# Stepwise editing of a minibinder against the protease Prp

The target was the bacterial ribosomal processing cysteine protease Prp.

Target sequence: MTTIRFFRNDLNFITAVECEGHTGYDVEGYDVVCAALSSIVQTAVLGLMQVAKINVDYKVDEEKGYLMVKLPKHMTEVEAHDADVVLKTLYLGASDLYEGFSDYINLEVKNNVY

Starting binder sequence: SAVARARRRLAILYGPISRGIRRGRLSEASFRQLLRLLERVADSVPDDEDVRRTVRERMEELEELFEEARRAAEEAAQ

Structure prediction before any mutation:
């Protein structure tokens, strides 16, 4: 089971996203729902880094099934807007997968986490 | 809407399923489990014949891909 976590600040902007759980794929345990979630998360990371040109803190540990992306503390108004569009879009996609496949995915929202 | 959600879920699952099949290492049991996920999408809209037909067509495409990948893997092992 894969967990995706969205971290929000006091203004309800998403400031970080974290994924953990099984990311391994083998002959007997192929998890297409996890693969679909990973694809939309990685697409969102590309959007932040290469379209919005935001210098995010991005970490991947494939052995532990871990991915994290954090927004920098200081962003221009344009960057903050673009990040918000990308990350809320990711949230909608992840929420849709969770609603359809909650036996494969946990979705969590953490508020006011520093 | 339920129809829009079903179409999005079909679209987002088809690619990963196709990639899993093309790797040629899927057992028939695992393949049938992947097809059951697509059946769940169709079952979420039982009264919409267009989506249900699209799901059946995609499942037929995946059956062909699976048979092709399995035969290619058998030939490579010989």
């Amino acid at each position: 089971m894969t967990t995706i976590r969205f971290f929000r600040n006091d203004l309800n902007f998403i400031t970080a996203v974290e994924c953990e759980g099984h990311t391994g794929y083998d002959v007997e345990g192929y998890d297409v729902v996890c693969a679909a979630l990973s694809s939309i998360v990685q697409t969102a990371v590309l959007g932040l880094m290469q379209v919005a040109k935001i210098n995010v803190d991005y970490k991947v540990d494939e052995e532990k099934g871990y991915l994290m992306v954090k927004l920098p503390k200081h962003m221009t108004e344009v960057e903050a807007h673009d990040a918000d569009v990308v990350l809320k879009t990711l949230y909608l996609g992840a929420s849709d997968l969770y609603e359809g496949f909650s036996d494969y995915i946990n979705l969590e929202v953490k508020n006011n986490v520093y | 809407s339920a129809v829009a959600r079903a179409r999005r879920r079909l679209a987002i699952l088809y690619g990963p399923i196709s990639r899993g099949i093309r790797r040629g290492r899927l057992s028939e049991a695992s393949f049938r489990q992947l097809l059951r996920l697509l059946e769940r999408v169709a079952d979420s809209v039982p009264d919409d014949e267009d989506v249900r037909r699209t799901v059946r067509e995609r499942m037929e495409e995946l059956e062909e891909l699976f048979e092709e990948a399995r035969r290619a893997a058998e030939e490579a092992a010989q």

All structures and outcomes described here were computed from models of the binding interface, and none was measured.

## Step 1: R9Q+I12L+P16A

In binder helix 1, Arg9 formed a salt bridge and a backbone hydrogen bond with target Asp96 and touched Phe101. Binder Ile12 lay against target Ala36, Ile40 and Leu97, while binder Pro16 met target Tyr30, Val32, Ala35 and Ala36. The model suggested that the edits together enhanced recognition of the target, and the variant became the running best.

Gln9 kept only the backbone bond, Leu12 kept target Leu97, and Ala16 lost target Val32. Binder Arg5 gained a salt bridge to target Asp96 and contact with Glu99, possibly offsetting these losses. No single edit could be credited.

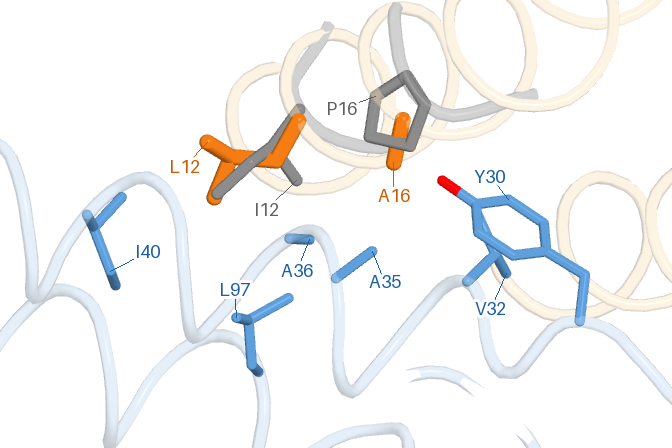
P16A and I12L near target Tyr30, Ala36 and Leu97, with old side chains gray, new ones orange and target residues blue. These views use one predicted model apiece and draw its polar contacts as dashes; the description keeps to bonds found in a majority of the models.

## Step 2: S30Y+R40F

In binder helix 2, Ser30 only grazed target Glu28. Binder Arg40 hydrogen-bonded to the backbone of target Gly100, rested on Phe101 and formed a salt bridge with Asp103. According to the model, the pair likely diminished binding greatly, and it was discarded.

Neither new residue could be placed reliably. Phenylalanine cannot reproduce arginine's polar bonds, a plausible cause, although the bulk of Tyr30 could also have contributed.

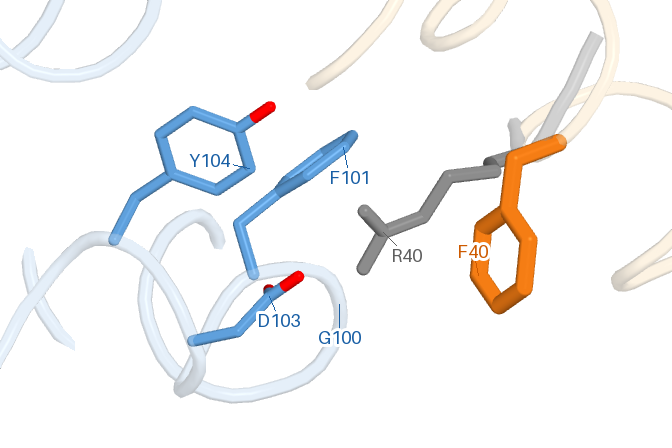
R40F laid onto the earlier design's pose, beside target Gly100, Phe101, Asp103 and Tyr104.

## Step 3: L34Y

Leu34, in binder helix 2, sat against target Tyr30 and Val32. When tyrosine was modelled here, it appeared to enhance binding, and the edit was carried forward.

Tyr34 retained target Val32 but not Tyr30, and binder Ala16 now reached Val32 as well. The larger ring may have settled both helices more closely around this hydrophobic target side chain.

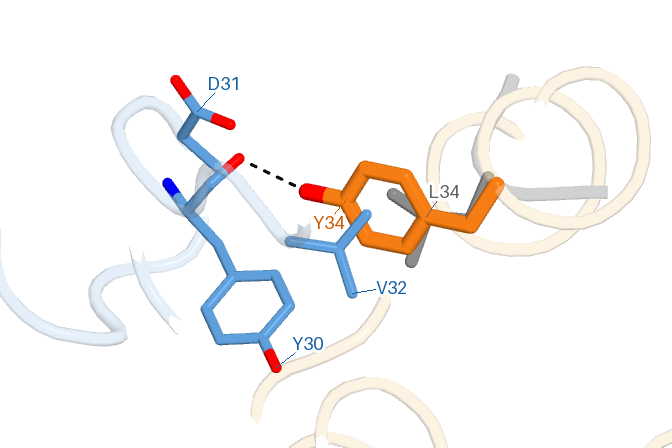
L34Y beside target Tyr30, Asp31 and Val32.

## Step 4: I17V+R25T

Ile17 in binder helix 1 touched target Val32, whereas Arg25, in a binder loop, had no persistent partner in the running best. The predicted effect of the pair was to reduce binding sharply, so the running best stood.

The model gave no dependable placement for the new residues. Valine is a carbon smaller than isoleucine and may have covered target Val32 less well, but an effect of the loop edit could not be excluded.

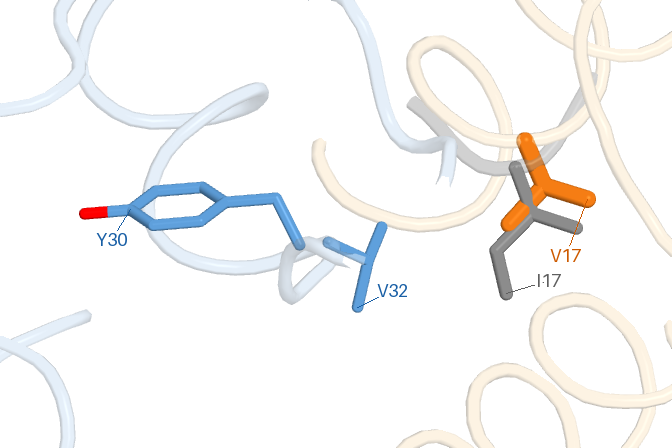
I17V beside target Tyr30 and Val32.

## Step 5: R8N+E49P

Arg8 in binder helix 1 formed a salt bridge with target Asp96, while Glu49 in binder helix 3 made no lasting target contact. The variant's predicted affinity was higher than that of the running best, and both edits were kept.

Asn8 lay against target Asp96 and hydrogen-bonded to it, and binder Gln9 gained contact with target Phe101. A short, neutral hydrogen-bond donor thus seemed sufficient beside this carboxylate. Pro49 stayed off the interface, and its share of the gain was unknown.

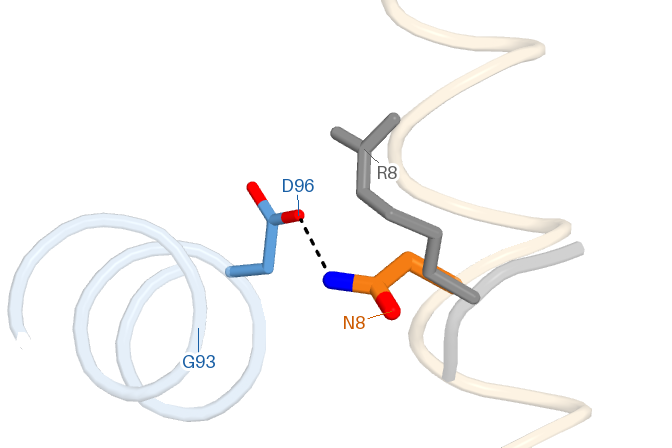
R8N beside target Gly93 and Asp96.

## Step 6: L12V+V41I

Binder Leu12 contacted target Leu97, and Val41 in binder helix 2 contacted target Phe101. Against the running best, the pair likely lost on predicted binding and was not adopted.

Val12 touched target Ala36 and Ile40 in place of Leu97, while Ile41 stayed on target Phe101. The shorter valine may have filled the hydrophobic space between the target helices less well, although this step did not separate the edits.

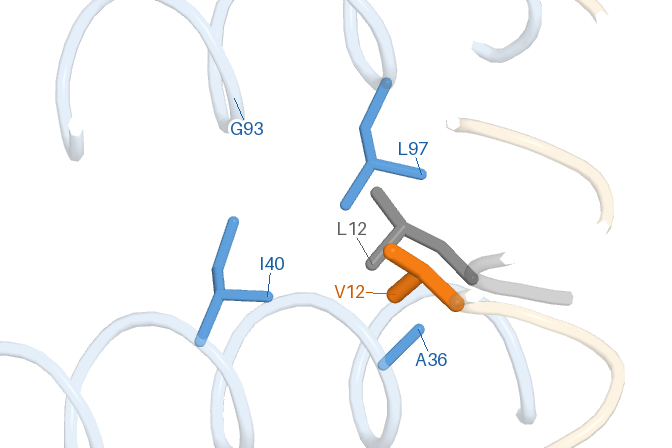
L12V beside target Ala36, Ile40, Gly93 and Leu97.

## Step 7: L12V+R19A

Binder Leu12, which rested on target Leu97, was changed together with Arg19, a helix 1 residue that only brushed target Ala35 and Ser39. The model suggested that this pair severely hindered recognition of the target, and it was set aside.

Val12 again shifted to target Ala36 and Ile40, and Ala19 had no stable contact. The drop exceeded that in step 6, hinting that binder Arg19 mattered more than its faint contacts implied.

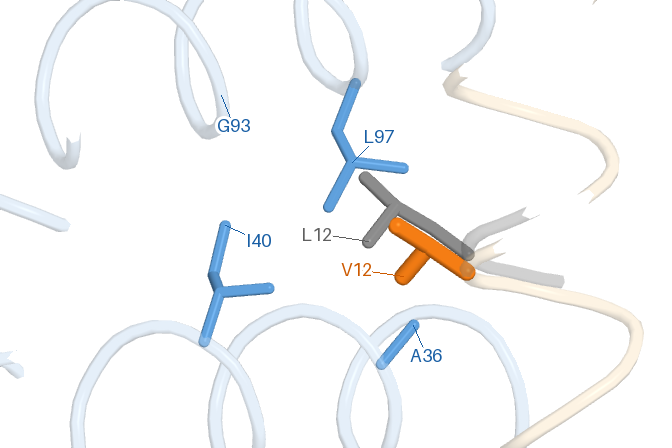
L12V among target Ala36, Ile40, Gly93 and Leu97.

## Step 8: L12V

Binder Leu12, the neighbour of target Leu97, was next replaced alone. By the model's account, valine likely diminished binding, and leucine was retained.

Val12 touched target Ala36 and this time kept Leu97, so losing that contact could not be the whole explanation. Leucine's longer reach or greater helix preference may have suited the site better. Comparison with step 7 also implicated R19A in the larger loss seen there.

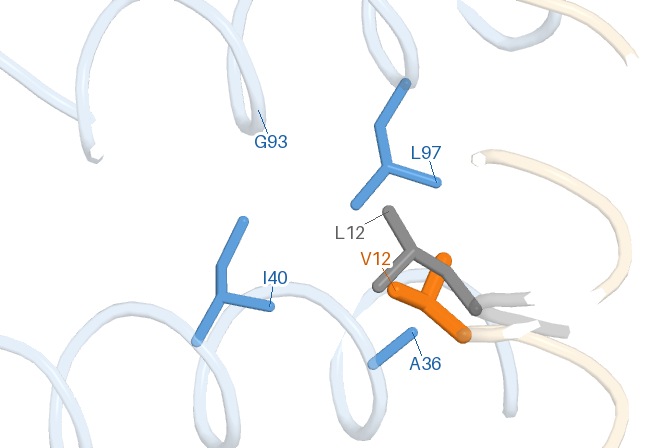
L12V with target Ala36, Ile40, Gly93 and Leu97.

## Step 9: Q9R+R19A

Binder Gln9 hydrogen-bonded to the backbone of target Asp96 and touched Phe101, while binder Arg19 skimmed target Ala35 and Ser39. In essence, the edits reduced predicted binding by a wide margin, and neither was kept.

Arg9 preserved glutamine's contacts and added a salt bridge to target Asp96, and Ala19 grazed target Tyr30. Binder Leu12 gained target Ile40, but binder Asn8 lost its hydrogen bond to target Asp96, and binder Arg5 and Leu13 lost target Glu99 and Val33, respectively. Arg9 may have competed with its neighbours around Asp96, although R19A was already suspect.

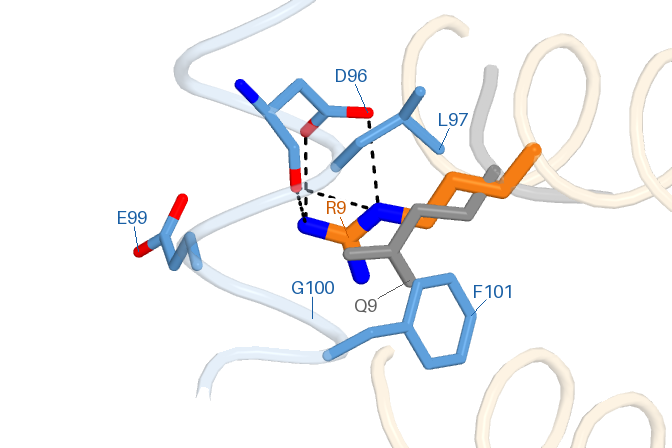
Q9R beside target Asp96, Glu99 and Phe101.

## Step 10: L13I+G15P

In binder helix 1, Leu13 touched target Val32, Val33 and Phe101, and Gly15 had no regular partner. Computed affinity was higher for this variant, which became the running best.

Ile13 kept only target Phe101, and Pro15 remained off the interface. Binder Tyr34 gained a hydrogen bond to target Asp31, and binder Gln9 settled against target Asp96. Meanwhile, binder Ala16 lost target Ala35 and Ala36, and binder Val41 lost target Phe101. Proline can bend a helix and may have reseated the binder, but neither edit was tested alone.

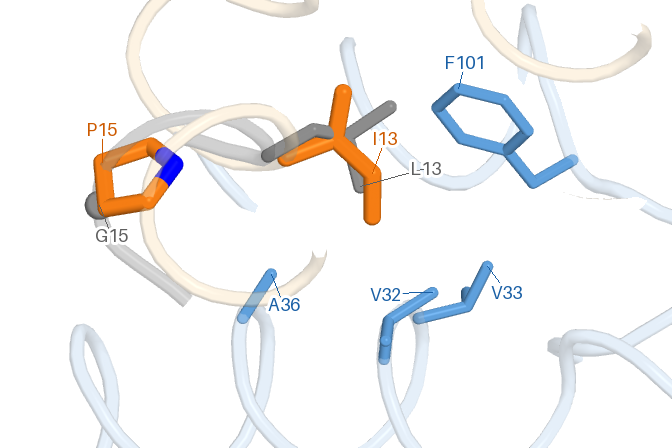
L13I and G15P with target Val32, Val33, Ala36 and Phe101.

## Step 11: S30E

Ser30 in binder helix 2 made marginal contact with target Glu28. In the model, glutamate likely tied with the running best on binding, so serine stayed.

Glu30 only brushed target Gly29 and Tyr30. Binder Ala16, Arg25 and Leu26 gained contacts with target Tyr30, while binder Gln33 lost target Glu28, and binder Tyr34 lost target Gly29 and its hydrogen bond to Asp31. These exchanges around the target loop seemed to cancel out.

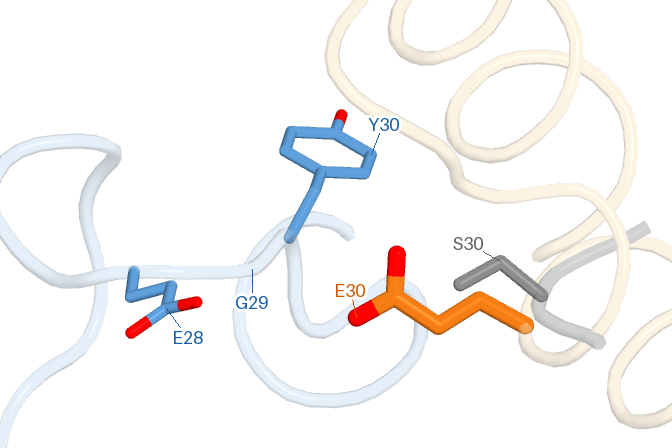
S30E beside target Glu28, Gly29 and Tyr30.

## Step 12: N8R+Q33A

Binder Asn8 hydrogen-bonded to target Asp96. Gln33, in binder helix 2, lay against target Glu28 and hydrogen-bonded to Tyr104. The model indicated that the pair hindered recognition of the target, and the running best was unchanged.

Arg8 restored its salt bridge to target Asp96, while Ala33 kept target Glu28 but could not bond to Tyr104. Binder Leu37 gained target Val32 and Val33, and binder Gln9 lost target Phe101. Either the missing Tyr104 bond or the longer side chain at position 8 could have caused the decline.

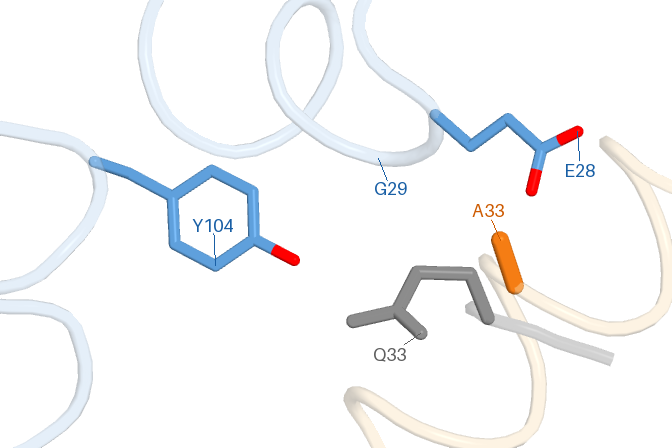
Q33A beside target Glu28, Gly29 and Tyr104.

## Step 13: Q9Y

Binder Gln9 lay against target Asp96 and Phe101 and donated a hydrogen bond to the Asp96 backbone. Judging from the model, tyrosine likely diminished binding greatly, and it was rejected.

No trustworthy pose emerged, so the cause remained uncertain. Glutamine and arginine are flexible and had both reached the target backbone from here, which a rigid aromatic ring may have been unable to do.

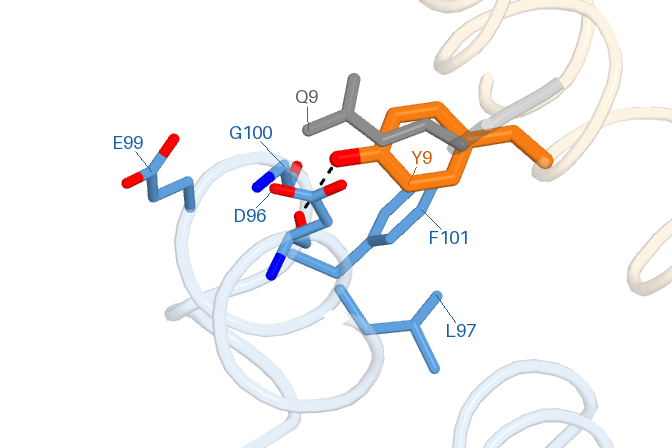
Q9Y beside target Asp96, Gly100 and Phe101.

## Step 14: L37I+R40N

In binder helix 2, Leu37 rested on target Phe101 and Tyr104, and Arg40 engaged target Gly100, Phe101 and Asp103. Modelled together, the edits appeared to impair binding severely and were dropped.

Ile37 touched target Gly29 and Phe101 but left Tyr104, and Asn40 had no lasting contact. Binder Gln33 lost its bond to target Tyr104, although binder Ile13 gained target Leu97. As in step 2, a large loss accompanied the removal of Arg40, suggesting that its length and charge mattered, though neither step isolated it.

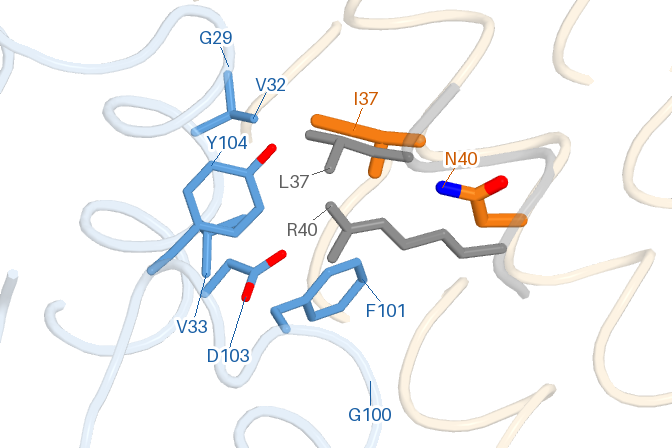
L37I and R40N with target Gly29, Gly100, Phe101, Asp103 and Tyr104.

## Step 15: F66L+A73E

Phe66 and Ala73 sat in binder helix 3, and neither had a persistent target contact. What the pair did was boost predicted binding, and both edits joined the running best.

Leu66 and Glu73 likewise stayed off the target, and no contacts changed elsewhere. The interface contacts did not explain this gain.

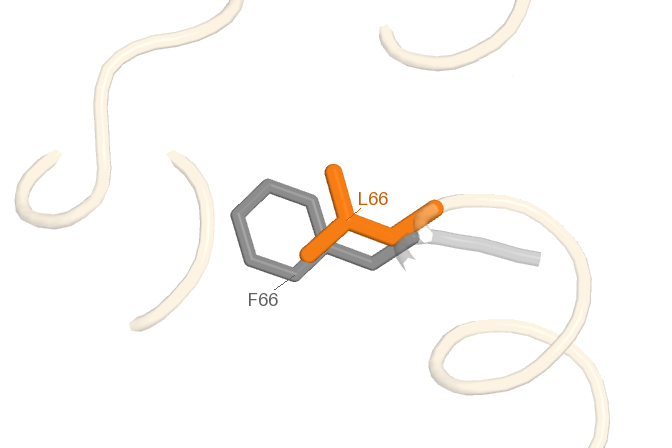
F66L, with no target residue close enough to be drawn.

## Step 16: L12Q

Binder Leu12 now lay against target Ile40 and Leu97. With glutamine in its place, predicted affinity was far lower than that of the running best, and the edit was not retained.

Gln12 could not be positioned with confidence. Burying a polar amide among these hydrophobic target side chains would probably have left its hydrogen-bonding groups unsatisfied.

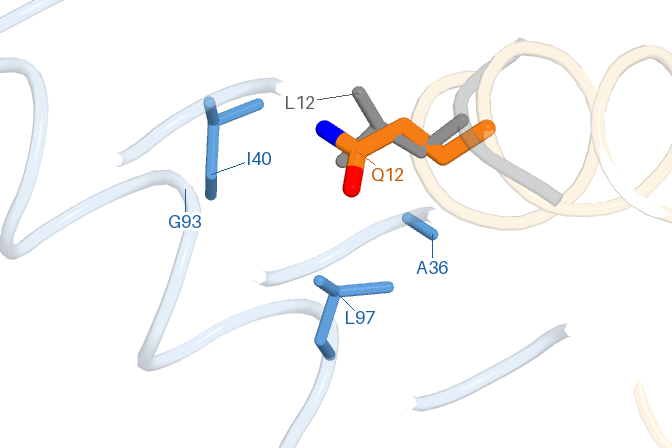
L12Q laid onto the earlier design's pose, beside target Ala36, Ile40, Gly93 and Leu97.

## Resulting design and target preferences

The overall best design came from step 15 and carried R8N+R9Q+I12L+L13I+G15P+P16A+L34Y+E49P+F66L+A73E. Its predicted binding was far better than that of the starting design, and its interface was modelled with confidence.

Final binder sequence: SAVARARNQLALIYPAISRGIRRGRLSEASFRQYLRLLERVADSVPDDPDVRRTVRERMEELEELLEEARRAEEEAAQ

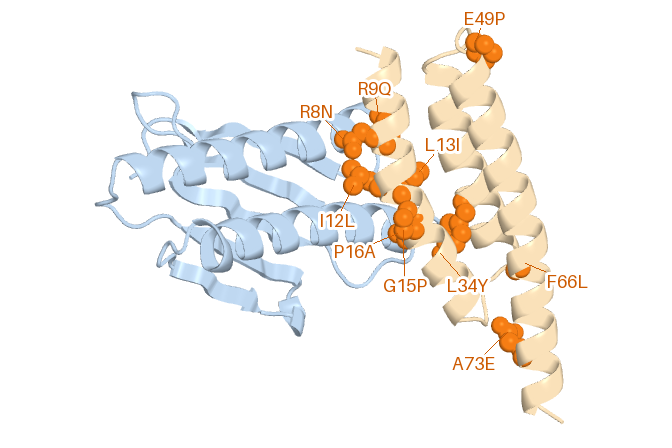
The whole final complex, with the target pale blue, the binder pale orange and side chains that differ from the start as orange spheres.

The predictions favored a hydrophobic centre bordered by polar bonds. In the centre, leucine suited binder position 12, against target Ile40 and Leu97. Binder Ile13 and Leu37 covered target Phe101, and binder Ala16, Ile17 and Tyr34 surrounded target Val32, with the tyrosine also bonding to Asp31.

At the border, the favored design placed binder Arg5 and the amides of Asn8 and Gln9 around target Asp96. Binder Gln33 hydrogen-bonded to target Tyr104, and the long, positive binder Arg40 reached target Gly100 and Asp103.

The predictions disfavored shorter valine or polar glutamine at binder position 12, and tyrosine at position 9. On the less direct evidence of paired edits, they also favored leaving binder Ile17, Gln33, Leu37 and Arg40 intact, and keeping Arg19 despite its slight contact with the target.